The binder covers an acidic stretch of a DUF488 domain-containing protein from Microbacteriaceae, where helices and loops present glutamates and aspartates among leucines and alanines. All structures here are models, and the effects on binding are estimates that no experiment has tested.

Target sequence: MTTIHVKRIRDAADASDGTRILVNRLWPRGISKERAALTMWLKEITPSNELRKAYHGGELDADAFAAAYRGELEADDEARAEARVELRRLLAEHETVTLLFDAANTEFNHATVLREWILEGGLDATR

The starting binder is a 91-residue minibinder that meets the target with its first and second helices: QIRYLSRRDRDIRVRRRRRLRRRYRRLRQRAVIAALVIRVAGRKIRRAREDPGGSGERIIKLQRRLQEYEEELRAYRAEIRAVRRELAALR

A model of the two together, with the target as the first chain:
Amino acid sequence: MTTIHVKRIRDAADASDGTRILVNRLWPRGISKERAALTMWLKEITPSNELRKAYHGGELDADAFAAAYRGELEADDEARAEARVELRRLLAEHETVTLLFDAANTEFNHATVLREWILEGGLDATR
Amino acid sequence: QIRYLSRRDRDIRVRRRRRLRRRYRRLRQRAVIAALVIRVAGRKIRRAREDPGGSGERIIKLQRRLQEYEEELRAYRAEIRAVRRELAALR
Repeated sequence: MTTIHVKRIRDAADASDGTRILVNRLWPRGISKERAALTMWLKEITPSNELRKAYHGGELDADAFAAAYRGELEADDEARAEARVELRRLLAEHETVTLLFDAANTEFNHATVLREWILEGGLDATR
Repeated sequence: QIRYLSRRDRDIRVRRRRRLRRRYRRLRQRAVIAALVIRVAGRKIRRAREDPGGSGERIIKLQRRLQEYEEELRAYRAEIRAVRRELAALR
């Protein structure tokens, strides 16, 4: 079973990270491609702009954000489906994957929700 | 009685269908988010009413916010129905 870590992209890259996947919609300010050392930038697996705005604007608590984001991850649109296919491939091909984020709260964010969703079998239940 | 569409007519239908499908997805997502905001607001109102030292002004503000999102959700759902009708007509 693939080991899945979540880590700030601003923390130093390490060999134990394995396959490094950026799960931010925008490139993190001040981070060079060399420093990022990415295997993949998976923009379409991230929360929608509307969901981010509602959460950071205080309209949703953490539980509501997580529920809404799970719904977005399971959406049937082409871009989401392609992102799920790529993520599934990376998880199948590698023993260790690290989901990199750039968010202030390191204990709860979209990357932690994504990890839990994968571990719960959410990705395998989708097409 | 076989109907033949020109290449231009087919291209117009394809572009319109694509536009409508993008709008449909955006509306659906906005409706999901509005419904969740309504639920969160309802929980906040209930907690505020149960607090003996609670603020009536805070409850009124939350109720106004809830009503605004309820109106938005109704509007999103009406637009979703309209877009579905348009997509069905384009088949």

Each design mutates the current lead, initially this starting binder. Mutations are carried forward only when their design takes the lead.

Q: What happens with R26K and V37I?

A: In the binder's first helix, Arg26 grazes target Glu50, and Val37 rests against target Glu59 and Leu60. The pair is predicted to be advantageous, and this design becomes the current lead. Both new residues keep the same partners, while binder Tyr69 gains a hydrogen bond to Glu59. Isoleucine may fill the space beside Leu60 better, but neither mutation is tested alone.

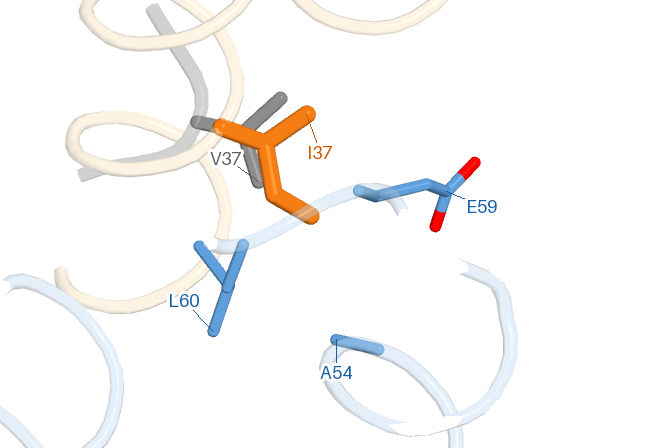
V37I beside target Ala54, Glu59 and Leu60, with the old side chain gray, the new one orange and target residues blue. The close-ups each come from a single predicted structure, whose polar contacts are dashed; some don't hold up in repeat predictions, and the text doesn't count them.

Q: How do Q29Y and K44N fare?

A: Binder Gln29 hydrogen-bonds to target Ser48 and Glu72, and Lys44 to the backbone of target Gly58. The mutations are predicted to be severely damaging, leaving no reliable bound model. Tyrosine may be too bulky for the glutamine's site, or asparagine too short to reach the target loop.

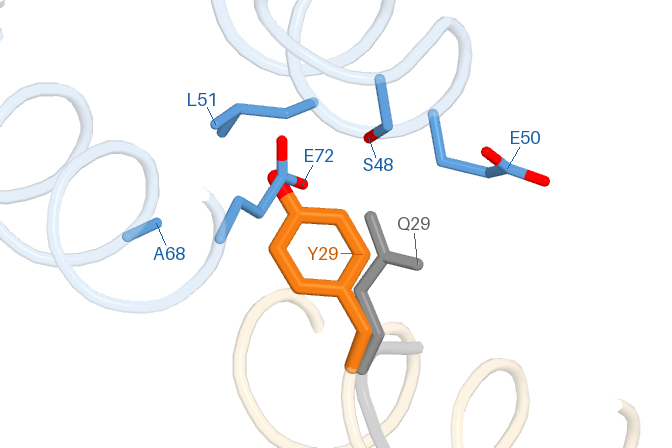
Q29Y laid onto the earlier pose, near target Ser48, Glu50 and Glu72.

Q: What does R30E do?

A: Binder Arg30 forms a salt bridge with target Glu50. Reversing its charge is predicted to destabilize the complex. Glu30 now lies against Glu50, and repulsion between the acids probably outweighs a new salt bridge from binder Lys26 to Glu50.

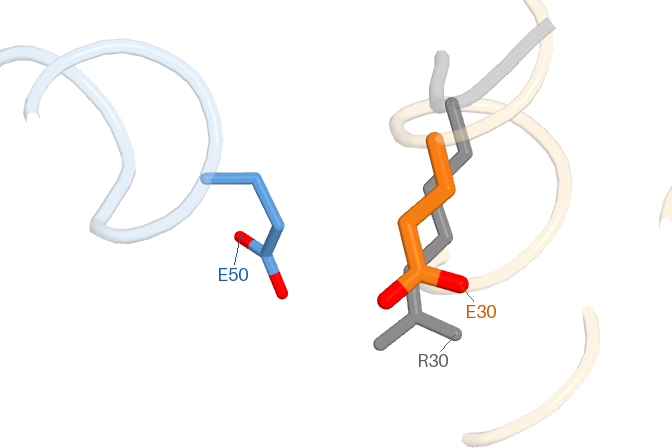
R30E next to target Glu50.

Q: What is the effect of Y69F?

A: Tyr69, in the binder's second helix, leans on target Glu59 and hydrogen-bonds to it. Removing its hydroxyl is predicted to be tolerated, with no real gain, so the current lead stays. Phenylalanine keeps the packing, which suggests that the hydrogen bond adds little.

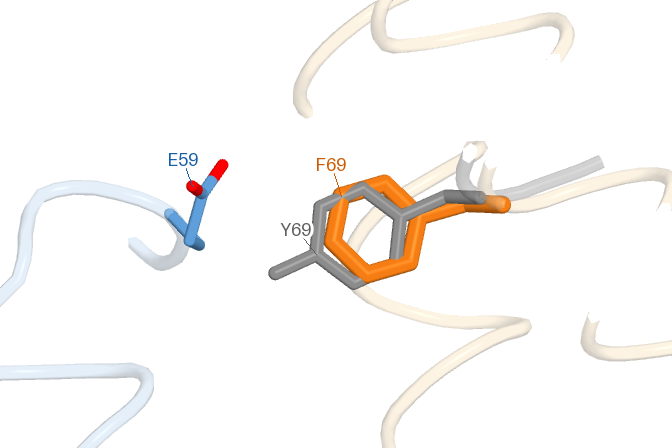
Y69F next to target Glu59.

Q: What about Q29S with I37K?

A: Binder Gln29 bonds to target Ser48 and Glu72, while Ile37 sits against target Glu59 and Leu60. This design is predicted to destabilize the complex greatly, and no dependable placement emerges. Serine may fall short of the glutamine's partners, and lysine brings a charge to a leucine contact, so either could be responsible.

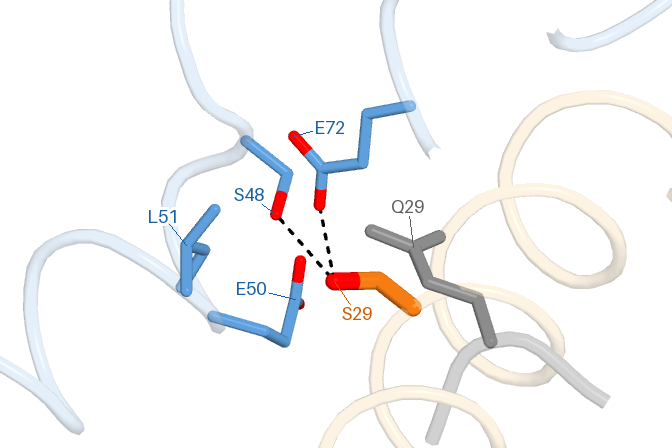
Q29S near target Ser48, Glu50, Leu51 and Glu72.

Q: How does R25M combine with Y69F?

A: Binder Arg25 lies against target Asp77, and Tyr69 bonds to target Glu59. The combination is predicted to be neutral and is not kept. Met25 only brushes target Ala75, Asp76 and Asp77, Phe69 still packs against Glu59, and binder Lys26 gains a salt bridge to target Glu50. Position 25 apparently can do without a positive charge.

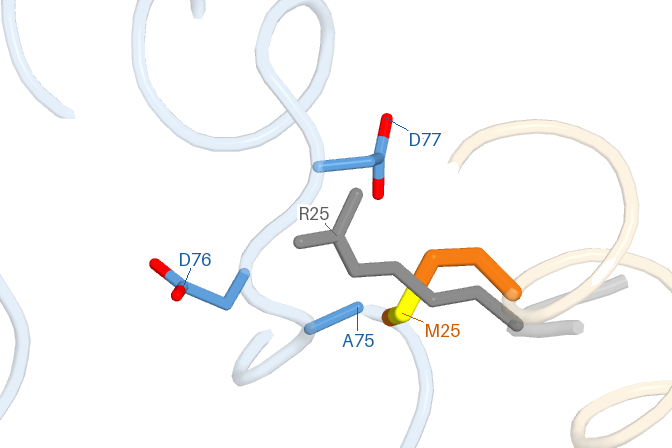
R25M beside target Ala75, Asp76 and Asp77.

Q: What follows from R25H?

A: This mutation replaces the same binder arginine, which rests on target Asp77. It is predicted to stabilize the complex, giving a new current lead. His25 packs against target Asp76 and Asp77 and hydrogen-bonds to Asp76. The bridge from binder Lys26 to target Glu50 also appears, but it did so with methionine too, so histidine's fit against the acidic loop is the likelier cause.

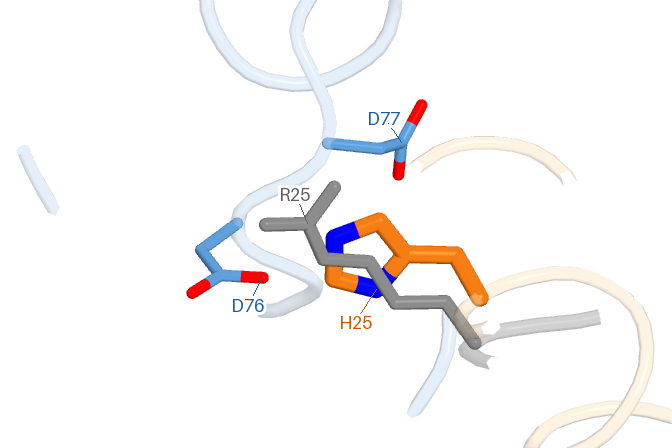
R25H beside target Asp76 and Asp77.

Q: What does I33L change?

A: Binder Ile33 packs against Glu50 and Leu51 on a target helix. Swapping it for its isomer is predicted to be damaging. Leu33 additionally reaches target Ala54, and binder Leu36 meets target Leu60, but binder Gln29 loses its hydrogen bond to target Glu72 and binder Arg43 its salt bridge to target Asp61. The different branching may shift how the whole helix sits.

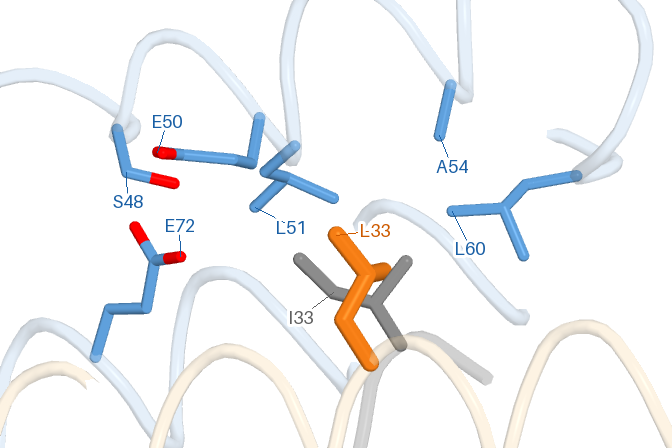
I33L among target Glu50, Leu51 and Ala54.

Q: How do Q29R, I33N and K44Q work out together?

A: Binder Gln29 bonds to target Glu72, Ile33 covers target Glu50 and Leu51, and Lys44 bonds to the target's Gly58 backbone. The predicted effect is strongly destabilizing, with no credible docked arrangement. Polar asparagine is a poor match for leucine, though a longer side chain at 29 or the lost charge at 44 could also contribute.

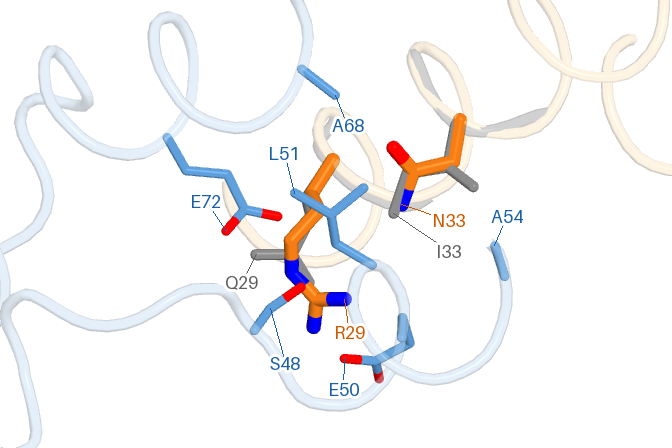
I33N and Q29R laid onto the earlier pose, near target Glu50, Leu51 and Glu72.

Q: And R18H, R30E and I33V?

A: Binder Arg18 skims target Glu78, Arg30 pairs with target Glu50, and Ile33 rests on Glu50 and Leu51. This set is predicted to be highly damaging, and the binder's position becomes uncertain. R30E was unfavorable alone, and the smaller valine may compound that by loosening the packing. The share due to His18 is unknown.

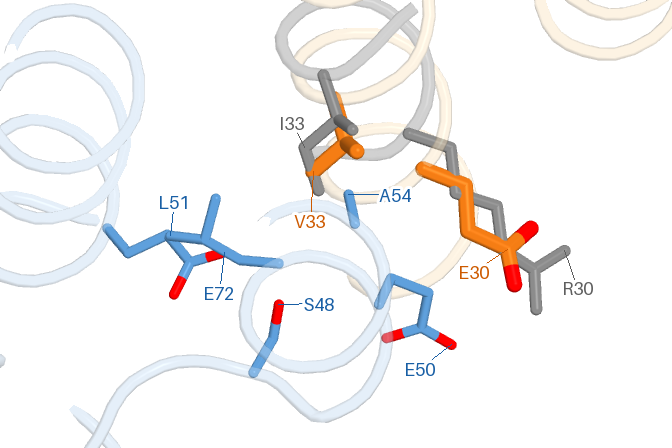
I33V and R30E near target Glu50, Leu51 and Ala54.

Q: What comes of V40F and R65N?

A: Binder Val40 touches target Leu60, while Arg65, in the second helix, forms a salt bridge with target Glu59. A large destabilization of the complex is predicted. Phe40 lies against target Asp61 instead, and Asn65 makes no lasting contact. Binder Arg43 also loses its bridge to Asp61, and His25 its packing on target Asp76. Crowding by the ring and the missing positive charge are both plausible causes.

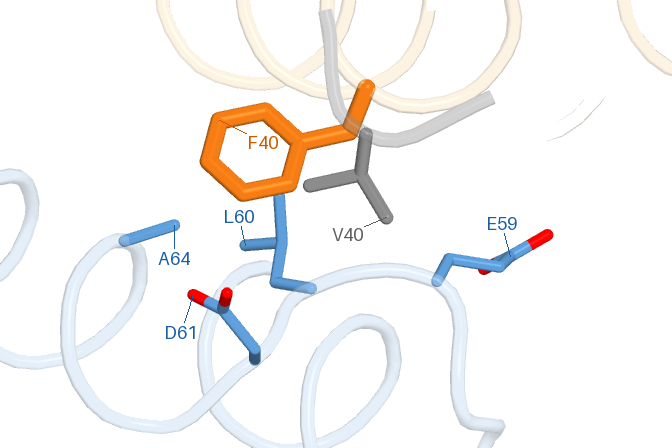
V40F beside target Glu59, Leu60, Asp61 and Ala64.

Q: What do R30I, L36A and K44R do?

A: Binder Arg30 pairs with target Glu50, Leu36 contacts target Ala68, and Lys44 bonds to the target's Gly58 backbone. Together the mutations are predicted to be advantageous, and all pass into the current lead. Arg44 keeps the backbone bond, Ile30 and Ala36 only graze target Glu50 and Leu60 respectively, and binder Gln29 loses its bond to target Glu72. These contacts do not explain the gain. They do suggest that R30E suffered more from its added negative charge than from the lost bridge.

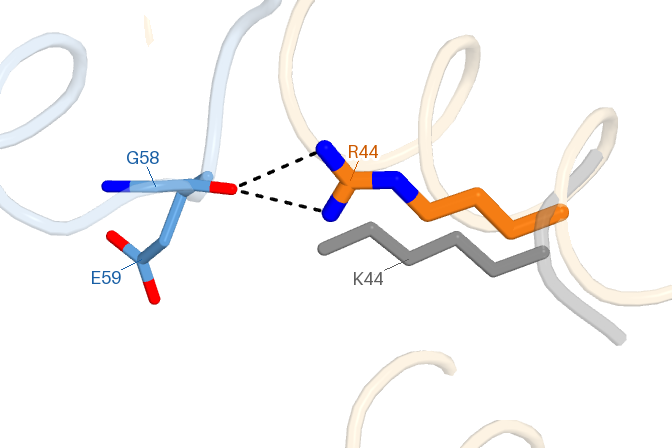
K44R beside target Gly58 and Glu59.

Q: What is the result of S55T and L66V?

A: Neither Ser55, in a binder loop, nor Leu66, in the second helix, has a steady contact with the target. The pair is predicted to stabilize the complex and takes over as the current lead. The new residues make no steady contact either, so any benefit is presumably indirect, perhaps through the binder's own fold.

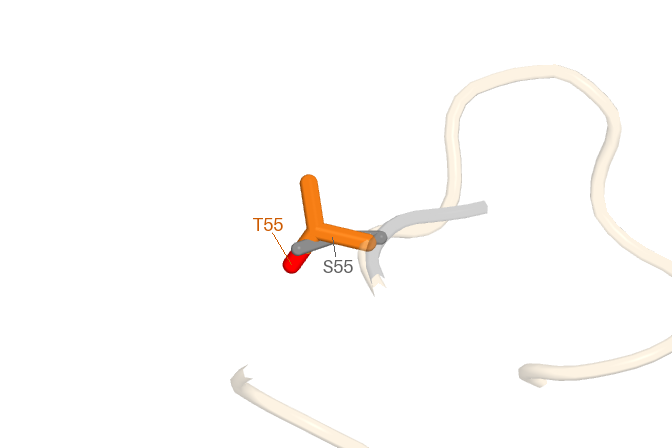
S55T, with no target residue close enough to be drawn.

Q: How does the binder respond to V40I and R65F?

A: Binder Val40 sits on target Leu60, and Arg65 pairs with target Glu59. Replacing both is predicted to be very damaging, and the model cannot place the binder with confidence. As with V40F and R65N, position 40 grows while position 65 loses its charge, so the two explanations remain entangled.

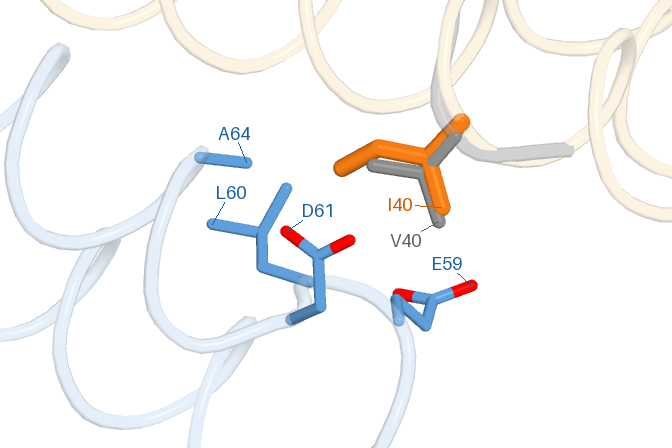
V40I laid onto the earlier pose, near target Glu59, Leu60 and Asp61.

Q: Where do R17Y and R47A leave the design?

A: Both arginines belong to the binder's first helix and lack steady target contacts. Their replacement is predicted to be tolerated, without improving on the current lead. Tyr17 and Ala47 are likewise unengaged, which probably explains the lack of effect.

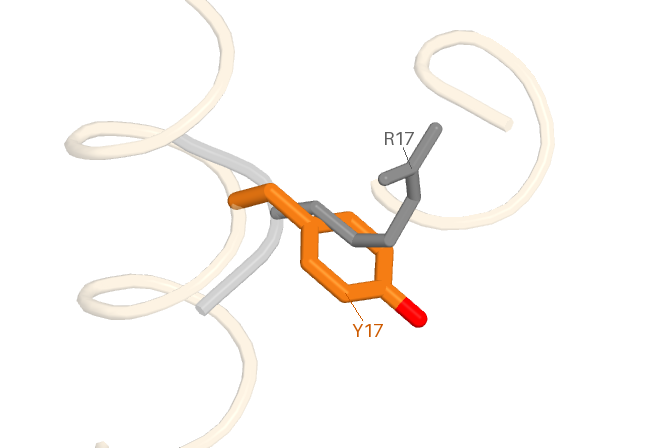
R17Y, with no target residue close enough to be drawn.

Q: What happens with Q29T and R39P?

A: Binder Gln29 now packs against target Ser48 and Glu72, while Arg39 has no steady partner. The mutations are predicted to destabilize the complex sharply. Thr29 makes only glancing contact with target Ser48, Glu50 and Glu72, and Pro39 remains out of contact. Threonine's short reach may matter, but proline could also distort the helix that carries most of the interface.

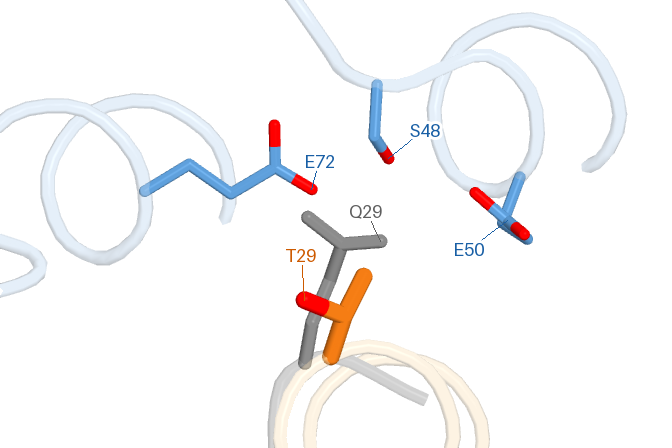
Q29T near target Ser48, Glu50 and Glu72.

Q: What about R18H with R44Y?

A: Binder Arg18 lightly touches target Glu78, and Arg44 bonds to the target's Gly58 backbone. Heavy damage is predicted, with no trustworthy model of the complex. Tyrosine may be unable to reach the backbone as flexible lysine and arginine do, although His18 cannot be ruled out.

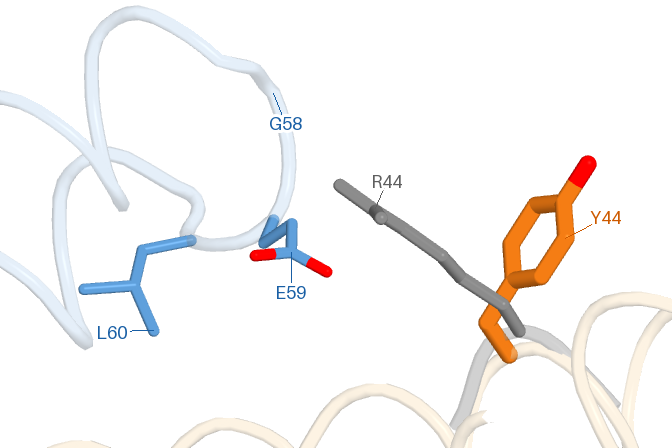
R44Y laid onto the earlier pose, near target Gly58, Glu59 and Leu60.

Q: How do K26Y, I37Y and R43Y fare?

A: Binder Lys26 and Arg43 form salt bridges with target Glu50 and Asp61 respectively, and Ile37 rests on target Glu59 and Leu60. The tyrosines are predicted to be severely damaging, and no convincing bound arrangement is found. Lost charge pairing and a bulky ring at 37 could each contribute.

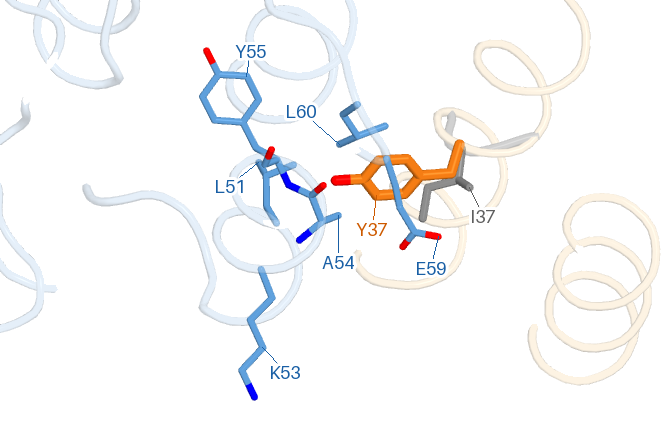
I37Y laid onto the earlier pose, near target Ala54, Tyr55, Glu59 and Leu60.

Q: Which design comes out best overall?

A: It is the one carrying R25H, R26K, R30I, L36A, V37I, K44R, S55T and L66V. Its interface is modeled with confidence, and it is predicted to bind far better than the starting binder.

Final sequence: QIRYLSRRDRDIRVRRRRRLRRRYHKLRQIAVIAAAIIRVAGRRIRRAREDPGGTGERIIKLQRRVQEYEEELRAYRAEIRAVRRELAALR

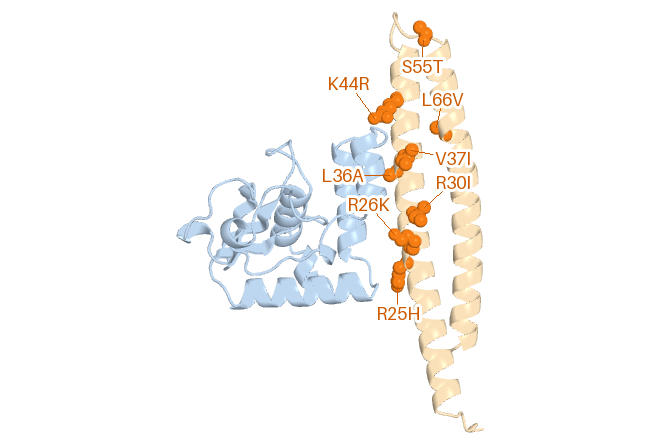
The final complex, with the target pale blue, the binder pale orange and side chains that differ from the start as orange spheres.

Q: What does this target want from a binder?

A: The predictions favor a helix with compact, branched hydrophobic side chains along its middle: Ile33 against target Glu50 and Leu51, Ile37 against Glu59 and Leu60, and Val40 on Leu60. Around these they favor positive partners for the target's acids, with binder Lys26 facing Glu50, Arg43 facing Asp61, and Arg65 from the second helix facing Glu59. Binder His25 suits target Asp76 and Asp77, Gln29 fits against target Ser48 and Glu72, and arginine or lysine at 44 reaches the target's Gly58 backbone. At binder position 69, either tyrosine or phenylalanine serves against target Glu59.

The clearest things to avoid are an acid at binder position 30 and leucine at 33, each predicted to be damaging alone. The models also disfavor designs that replace Gln29, put polar or aromatic residues at the hydrophobic positions, enlarge Val40 while removing Arg65, or drop the positive residue at 44. Those warnings rest on combined mutations, so the cost of each change remains uncertain.